Designing an antibody Fv against a NIPSNAP domain protein

The target is a NIPSNAP domain-containing protein from Pseudomonadota, and the sequence used here may be one domain of it. Its binding site combines a helical surface rich in charged side chains with neighboring loops and strands.

Target sequence: MLLDVRTYTARPGTLKKHLALYEEYGFDIQRKHLGEPLAYLVAESGKLNCYTHIWVYQDAADRSERRNNLQADPAWAVYLEKSANAAYLVSQENQLMTPAKFAPLK

Starting Fv: VH: QVQLVQSGAEVKKPGASVKVSCKASGYIFIIYYMEWVRQAPRQGLEWMGEIFPGSGLTRLNQKFKDRVTMTRDTSTSTVYMELSSLRSEDTAVYYCARGDYAEGLDYWGQGTLVTVSS VL: DIVMTQTPLSLSVTPGQPASISCRSSQSLVKSSGFTFLYWYLHKPGQPPQLLIYEVSNRASGVPDRFSGSGSGTDFTLKISRVEAEDVGVYYCMQLLQLPYTFGGGTKVEIK

Here is the predicted structure of the unmutated complex.
């Protein structure tokens, strides 16, 4: 099991607008190729105006294949263009992580 | 290969409850919805609700929401559907199915016959 | 609730002849993303339902190419180019756009 833990930061005051744009144009297409996200979380304190979303893969090969299929979908390109033009996002980062053996998430 | 194996047939009296299990294998259990669908004799297919095993979140058909409870055990990759206050019209075959966003209900359990009789 | 209406209720088909099943939804099944949430299932006696067609026209793995789906918006069609004995059963369309998810009433296909 390989987890891709992604944190995106939006300009103050634009996070809700970004999530609405994503929900309308990007979310369905991303789920089509990557499956359901494990979590989609909005910051309530600390570093504000950011959100974390977690995607689960069997391994790095599975992640590469699914992400290649996503990038090849013209509807995903439409979302990426709309997101770039709107310019709500200021940064994005990720960590590839595996579950600890003692934890209940397997 | 994806498999869904359900618990065996049950005979119940009106007013009782039934709990049907669905054991999943061959895929990452926590990131696919599990759907429940039933078919009463000589009737069509009826969607009852779903659970997301990663969170335990359920979304239920309003028709059943006060009588249906769905739970999961991630350590055994098993989903449970419990239907309470059984009536004769609840006599049906109950199916679990894996919910895939693109392909829909792509893999189904073998079905569990629940008979409600006085 | 989205109502799914199938016609005909039953078909009696000579082996090797084509069959066509219509499914009409009470509202559009298309999201703004372009995804159309229309699916076809076959329920054979003694077996669980099986997925035939997803997203209007895509055949599920292992489904013969004599099965094809088409349509848009609210009007959808499942075609069997040459019906075989193994195709007997009840065919259902299903929408997965909004809760509650709903099936059509079914179309029983029999061999003459």
């Amino acid at each position: 099991m390989l987890l891709d833990v992604r944190t995106y930061t939006a300009r103050p005051g634009t996070l809700k607008k970004h999530l609405a744009l994503y929900e309308e144009y990007g979310f369905d297409i991303q789920r089509k190729h990557l499956g359901e996200p494990l979590a989609y979380l909005v910051a309530e304190s600390g570093k504000l105006n950011c959100y974390t979303h977690i995607w689960v893969y069997q391994d790095a090969a599975d992640r590469s294949e699914r992400r290649n299929n996503l990038q090849a979908d013209p509807a995903w390109a439409v979302y990426l263009e709309k997101s770039a033009n709107a310019a709500y996002l200021v940064s994005q980062e990720n960590q590839l992580m595996t579950p600890a053996k003692f934890a209940p998430l397997k | 290969q994806v498999q869904l194996v359900q618990s065996g047939a049950e005979v119940k009296k009106p007013g009782a409850s039934v709990k049907v299990s669905c054991k999943a294998s061959g895929y990452i259990f926590i990131i696919y919805y599990m759907e429940w669908v039933r078919q009463a004799p000589r009737q069509g297919l009826e969607w009852m609700g779903e659970i997301f095993p990663g969170s335990g979140l359920t979304r239920l058909n309003q028709k059943f929401k006060d009588r249906v409870t769905m739970t999961r055990d991630t350590s055994t990759s098993t989903v449970y559907m419990e239907l309470s206050s059984l009536r004769s019209e609840d006599t049906a075959v109950y199916y679990c199915a894996r919910g895939d966003y693109a392909e829909g209900l792509d893999y189904w359990g073998q079905g569990t016959l629940v008979t409600v009789s006085s | 609730d989205i109502v799914m209406t199938q016609t005909p209720l039953s078909l009696s088909v000579t082996p090797g002849q084509p069959a066509s099943i219509s499914c009409r939804s009470s509202q559009s099944l298309v999201k703004s993303s372009g995804f159309t949430f229309l699916y076809w299932y076959l329920h054979k006696p003694g077996q669980p339902p099986q997925l035939l067609i997803y997203e209007v026209s895509n055949r599920a793995s292992g489904v013969p190419d004599r099965f094809s789906g088409s349509g848009s918006g609210t009007d959808f069609t499942l075609k069997i180019s040459r019906v075989e004995a193994e195709d007997v059963g009840v065919y259902y369309c299903m929408q997965l756009l909004q809760l509650p998810y709903t099936f059509g009433g079914g179309t029983k296909v029999e061999i003459k």

All binding outcomes and structures described here are computed, and none is measured. Residues are numbered sequentially along each chain, not by an antibody scheme.

In the starting design, our first lead, heavy-chain Tyr101 and Ala102 and light-chain Lys31, Ser32, Ser33 and Phe35 face the helical stretch bearing target Glu24, Asp28, Arg31 and Lys32. Heavy-chain Tyr33 and Phe52 rest against target Glu36, in a loop. Heavy-chain Ile28, Ile30 and Ile31 together cover target Met1, Val56, Tyr57, Gln58 and Leu105.

Trial 1 mutates heavy-chain tyrosine 101 to aspartate, light-chain serine 33 to lysine and light-chain phenylalanine 35 to tyrosine. The set is predicted to diminish binding sharply. The original tyrosine and serine both hydrogen bond to target Asp28, and the phenylalanine lies against target Lys32. The variant has no reliable pose, so repulsion between the new aspartate and target Asp28 is only a plausible explanation.

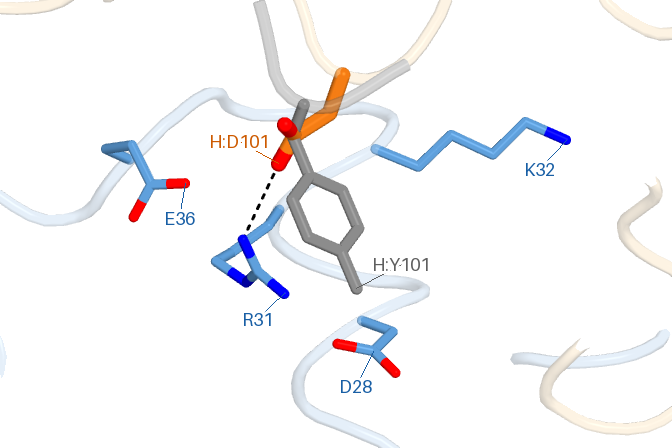
Heavy-chain tyrosine 101 to aspartate, with the old side chain in gray, the new one in orange, and target Asp28, Arg31, Lys32 and Glu36 in blue. Here and below, any dashes link polar atoms that lie close in one sampled model; the text counts only contacts that most of the models share.

Trial 2 changes heavy-chain phenylalanine 52 to tyrosine and light-chain lysine 31 to serine, and is computed to be strongly unfavorable. The new contacts are again uncertain. Serine, however, is short and neutral and cannot replace the lysine's salt bridge to target Asp28.

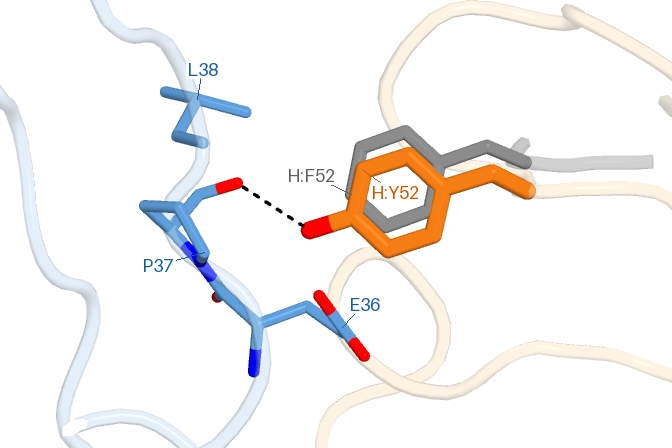
Heavy-chain phenylalanine 52 to tyrosine, beside target Glu36, Pro37 and Leu38.

In trial 3, light-chain lysine 31 goes to serine, phenylalanine 35 to arginine and asparagine 58 to lysine. Predicted binding is greatly diminished, and the Fv cannot be placed with confidence. The asparagine has no stable target contact, so suspicion falls on losing the salt bridge and bringing a positive charge toward target Lys32.

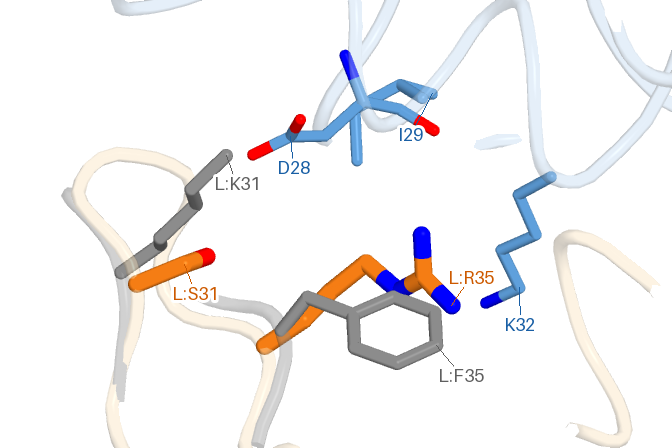
Light-chain phenylalanine 35 to arginine and lysine 31 to serine, overlaid on the earlier pose with target Asp28, Ile29 and Lys32.

Trial 4 combines heavy-chain isoleucine 31 to phenylalanine with light-chain lysine 31 to histidine and serine 32 to asparagine. The result is computed to be highly unfavorable. The old residues contact target Val56, Asp28 and the Glu24 backbone, respectively. Without a trustworthy pose, we cannot tell which of these contacts survive.

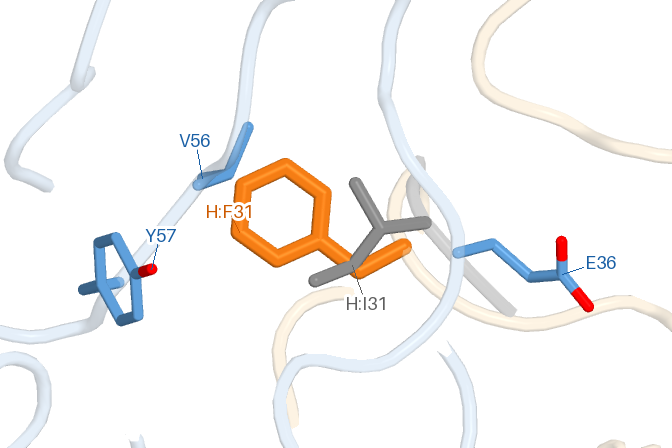
Heavy-chain isoleucine 31 to phenylalanine, overlaid on the earlier pose with target Glu36, Val56 and Tyr57.

Trial 5 makes three heavy-chain mutations: tyrosine 33 to phenylalanine, phenylalanine 52 to lysine and tyrosine 101 to phenylalanine. Together they are predicted to boost binding, and this design becomes the current lead. Heavy-chain Phe33 and Lys52 both still pack against target Glu36, and the lysine adds a salt bridge to it and a hydrogen bond to the target Pro37 backbone. Heavy-chain Phe101 gives up the hydrogen bond to target Asp28 but lies along Asp28, Arg31 and Lys32.

Elsewhere, heavy-chain Ile31 gains a backbone-to-backbone hydrogen bond with target Glu36, heavy-chain Ile30 reaches target Val56, and light-chain Ser32 loses its bond to target Glu24. The new charge pair is an attractive explanation, but no one mutation can take the credit.

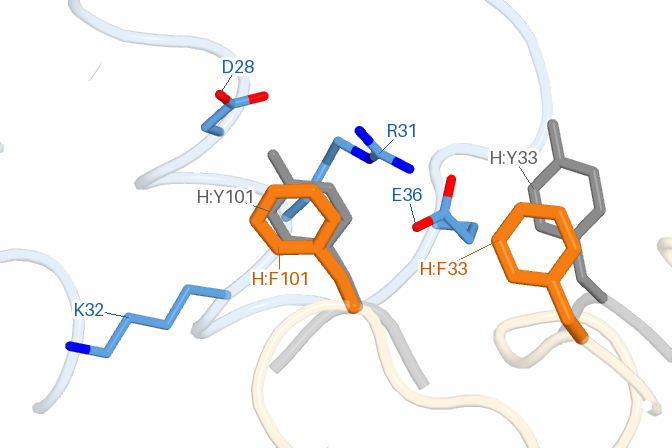
Heavy-chain tyrosines 101 and 33 each changed to phenylalanine, with target Asp28, Arg31, Lys32 and Glu36.

Trial 6 takes heavy-chain isoleucine 30 to glycine, light-chain serine 33 to threonine and light-chain phenylalanine 35 to arginine. This is predicted to diminish binding severely, and no dependable pose emerges. In the current lead, the isoleucine touches target Val56 and Leu105, while the phenylalanine spans target Asp28, Ile29 and Lys32. The variant probably loses nonpolar packing in both places.

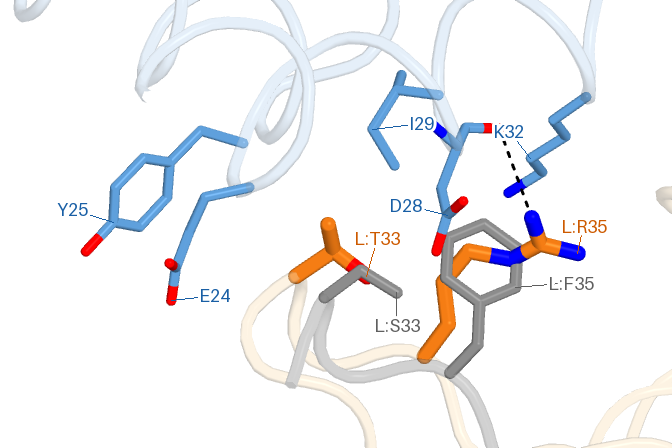
Light-chain phenylalanine 35 to arginine and serine 33 to threonine, near target Glu24, Asp28, Ile29 and Lys32.

Trial 7 pairs light-chain serine 33 to threonine and phenylalanine 35 to arginine with heavy-chain isoleucine 28 to leucine. It is computed to be unfavorable. The threonine touches target Asp28 without the serine's hydrogen bond, and the arginine only grazes the helix. The leucine keeps contact with target Tyr57 and Gln58 and adds Val56. The light-chain mutations match trial 6, so the milder loss suggests that the glycine carries a cost there, although the leucine could also help here.

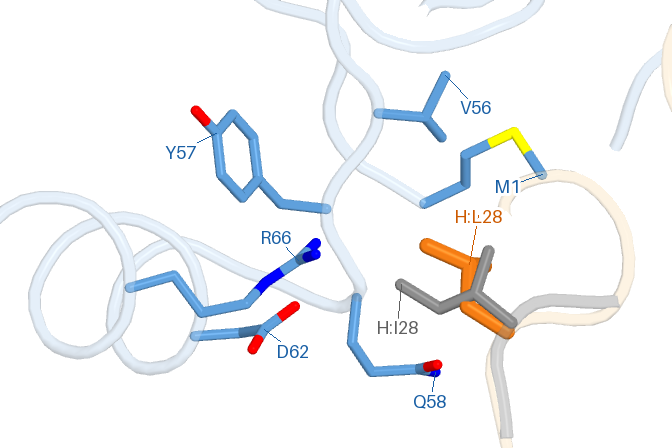
Heavy-chain isoleucine 28 to leucine, with target residues including Val56, Tyr57 and Gln58.

Trial 8 mutates heavy-chain isoleucine 28 to leucine and phenylalanine 101 to tyrosine, a pair predicted to diminish binding. The leucine meets the same target residues as before, while the tyrosine regains the hydrogen bond to target Asp28 and loses contact with Lys32. A hydroxyl must shed water to enter an interface, and this bond may not repay that cost. The leucine may also contribute.

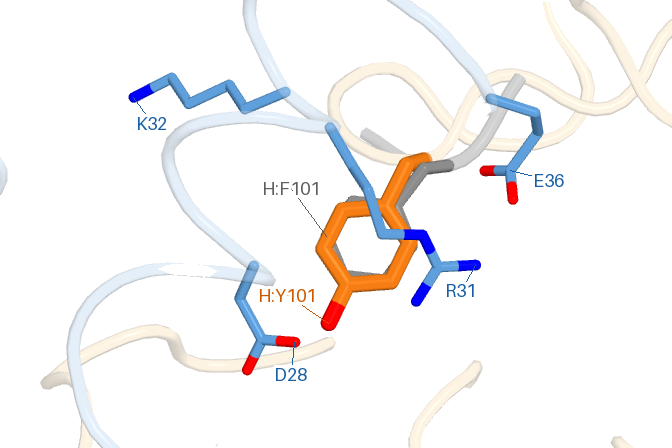
Heavy-chain phenylalanine 101 to tyrosine, beside target Asp28, Arg31, Lys32 and Glu36.

Trial 9 changes heavy-chain isoleucine 31 to arginine, heavy-chain phenylalanine 101 to tyrosine and light-chain serine 33 to glutamate. The computed effect is unfavorable. The arginine keeps the backbone bond to target Glu36 and adds a salt bridge to Asp62 and a hydrogen bond to the Val56 backbone, but it also approaches the like charge of target Arg66. The tyrosine bonds to target Asp28, whereas the glutamate loses the serine's contact there, perhaps through repulsion. Extra polar contacts need not add up to a better design.

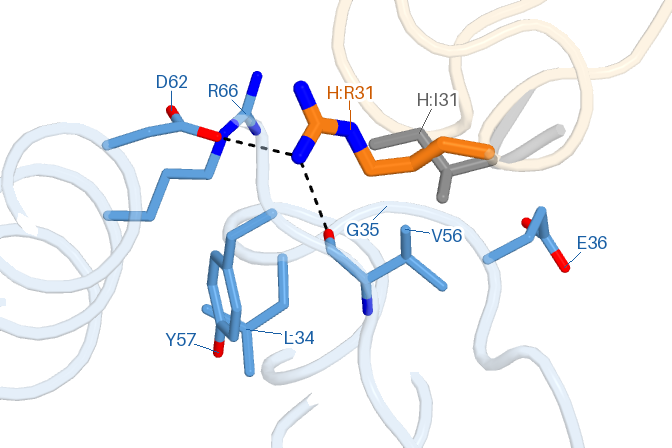
Heavy-chain isoleucine 31 to arginine, among target Gly35, Glu36, Val56, Asp62 and Arg66.

In trial 10, heavy-chain phenylalanines 33 and 101 both return to tyrosine, and light-chain phenylalanine 35 goes to arginine. These mutations are predicted to diminish binding greatly. Heavy-chain position 33 still rests on target Glu36, and position 101 again trades contact with target Lys32 for a bond to Asp28. The arginine merely brushes target Asp28 and Ile29, and light-chain Ser33 stops packing against target Asp28, which suggests a looser fit along the helix.

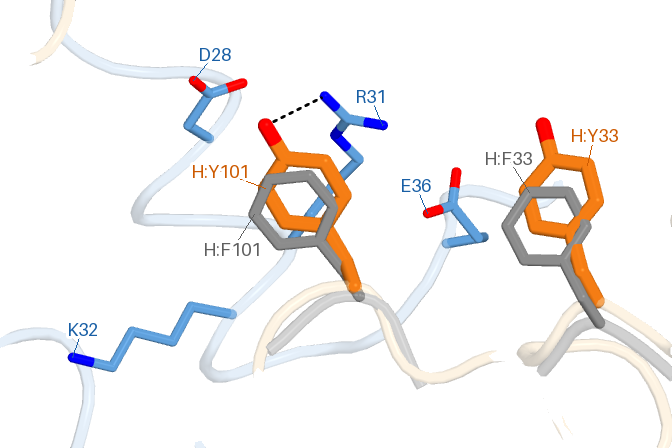
Heavy-chain phenylalanines 101 and 33 each changed to tyrosine, with target Asp28, Arg31, Lys32 and Glu36.

Trial 11 mutates heavy-chain alanine 102 to tryptophan and light-chain leucine 99 to proline. The pair is computed to be favorable and joins the current lead. Like the alanine, the tryptophan contacts target Lys32, which heavy-chain Phe101 now releases. A broad indole ring may cover the lysine's hydrocarbon stem better than a methyl group does. Light-chain position 99 has no lasting target contact before or after, though an indirect effect remains possible.

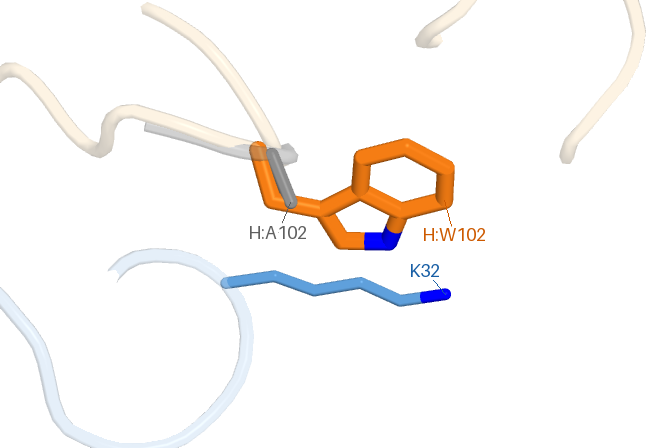
Heavy-chain alanine 102 to tryptophan, next to target Lys32.

Trial 12 changes heavy-chain tryptophan 102 to alanine and light-chain lysine 31 to serine, which is predicted to diminish binding. The alanine still touches target Lys32, and heavy-chain Phe101 rejoins it there. The serine scarcely reaches target Asp28. Removing the lysine relieves a like-charge approach to target Arg31, but that apparently does not offset losing both the salt bridge and the indole.

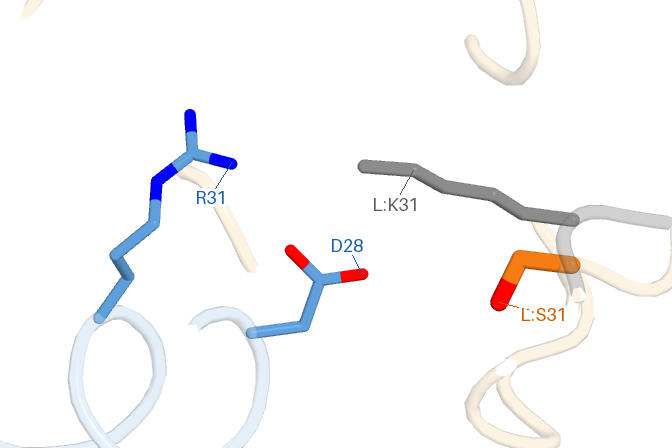
Light-chain lysine 31 to serine, with target Asp28 and Arg31.

Trial 13 takes heavy-chain isoleucine 30 to valine and glutamate 103 to lysine. The combination is predicted to boost binding, and both mutations pass into the current lead. The smaller valine keeps target Leu105 and lets go of Val56, while neither residue at position 103 holds a steady contact. The contacts do not explain this gain.

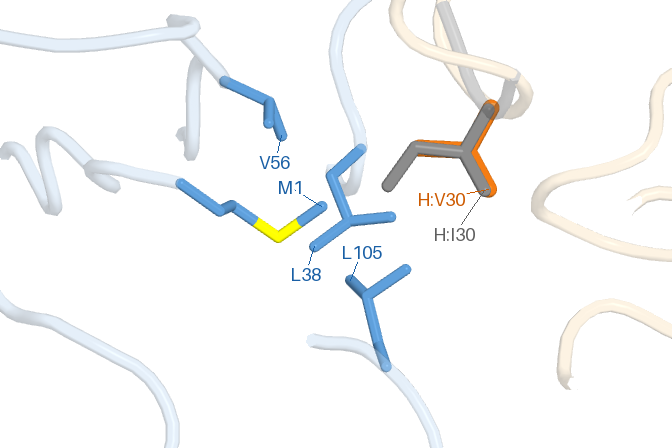
Heavy-chain isoleucine 30 to valine, near target Met1, Leu38, Val56 and Leu105.

Trial 14 mutates heavy-chain phenylalanine 33 to histidine and light-chain serine 33 to tyrosine, and the outcome is computed to be unfavorable. The tyrosine preserves the hydrogen bond to target Asp28 and also reaches Ile29. The histidine gains a hydrogen bond to target Glu36, but heavy-chain Lys52 loses its packing and salt bridge there. The new bond may have displaced a more valuable interaction.

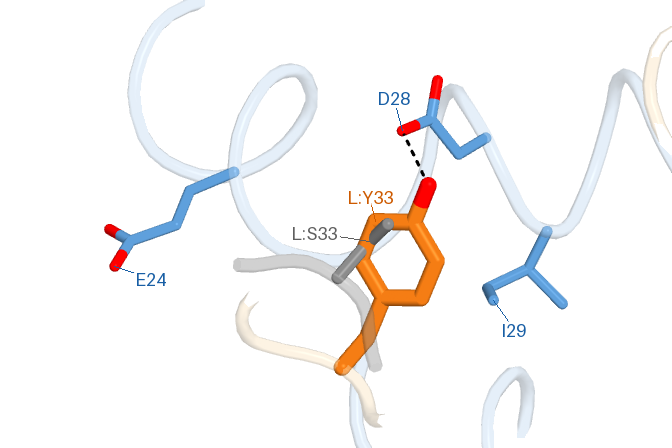
Light-chain serine 33 to tyrosine, beside target Glu24, Asp28 and Ile29.

Trial 15 converts light-chain lysine 31 and phenylalanine 35 to histidine. Predicted binding diminishes steeply. Both histidines make only glancing contact with target Asp28, so the salt bridge and the packing on target Ile29 and Lys32 disappear. Light-chain Ser33 also loses its packing, although heavy-chain Val30 picks up target Val56. Histidine, polar and mostly uncharged at neutral pH, seems a poor substitute for either a cation or a nonpolar ring.

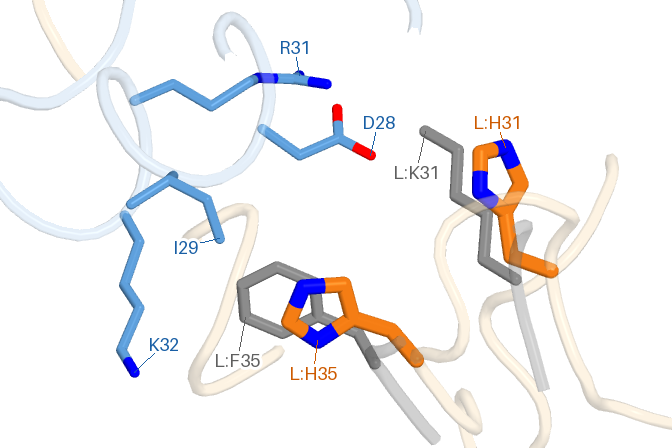
Light-chain phenylalanine 35 and lysine 31 each changed to histidine, with target Asp28, Ile29, Arg31 and Lys32.

Trial 16 changes heavy-chain lysine 52 to tyrosine, heavy-chain leucine 57 to aspartate and light-chain lysine 31 to serine. The set is computed to be strongly unfavorable. The tyrosine lies against target Glu36 and bonds to the Pro37 backbone, but the salt bridges to target Glu36 and Asp28 are both gone, a likely source of the loss. Heavy-chain Ile31 also leaves target Gly35, and position 57 has no consistent contact in either form.

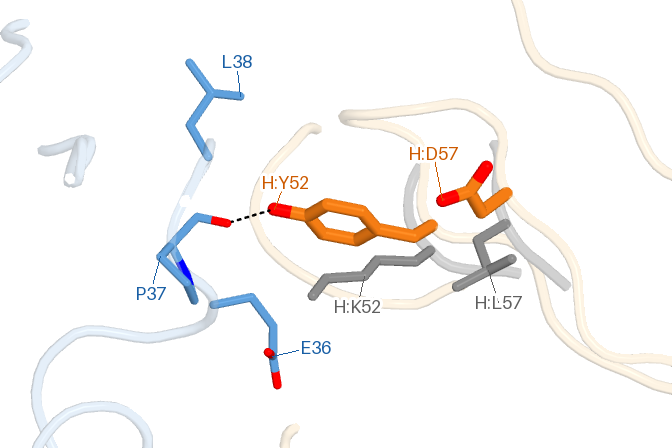
Heavy-chain lysine 52 to tyrosine and leucine 57 to aspartate, near target Glu36, Pro37 and Leu38.

The best design overall is the one from trial 13. It carries heavy-chain Val30, Phe33, Lys52, Phe101, Trp102 and Lys103, plus light-chain Pro99. Together these mutations are predicted to boost binding greatly over the start, and the interface is modelled with confidence.

Final Fv: VH: QVQLVQSGAEVKKPGASVKVSCKASGYIFVIYFMEWVRQAPRQGLEWMGEIKPGSGLTRLNQKFKDRVTMTRDTSTSTVYMELSSLRSEDTAVYYCARGDFWKGLDYWGQGTLVTVSS VL: DIVMTQTPLSLSVTPGQPASISCRSSQSLVKSSGFTFLYWYLHKPGQPPQLLIYEVSNRASGVPDRFSGSGSGTDFTLKISRVEAEDVGVYYCMQLLQPPYTFGGGTKVEIK

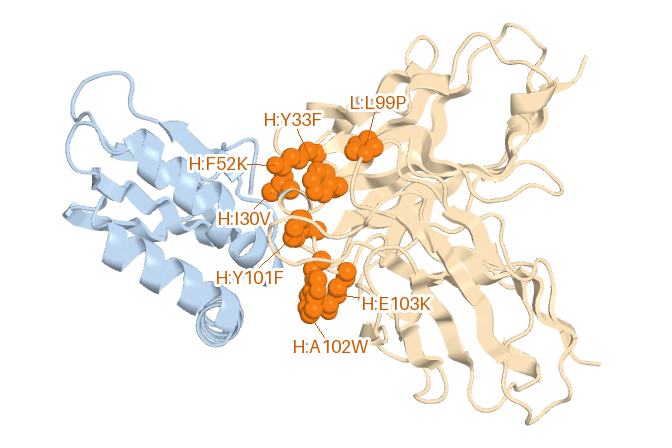
The whole final complex, with the target in pale blue, the binder in pale orange and the side chains that differ from the start as orange spheres.

Against this target, the predictions favor a positive partner for each of two acidic residues: light-chain Lys31 for target Asp28 and heavy-chain Lys52 for target Glu36. Along the target helix, they favor a small hydrogen-bond donor at light-chain Ser33 and aromatic packing from light-chain Phe35 and heavy-chain Phe101 and Trp102. Heavy-chain Phe33 supplies a nonpolar ring beside target Glu36, while branched nonpolar residues at heavy-chain positions 28, 30 and 31 cover target Val56, Tyr57, Gln58 and Leu105.

The predictions disfavor designs that remove either salt-bridging lysine, replace light-chain Ser33, put a more polar residue at light-chain position 35 or heavy-chain position 101, or gain a hydrogen bond at the expense of a salt bridge. Because every trial changes several residues, each of these preferences is an inference from combinations.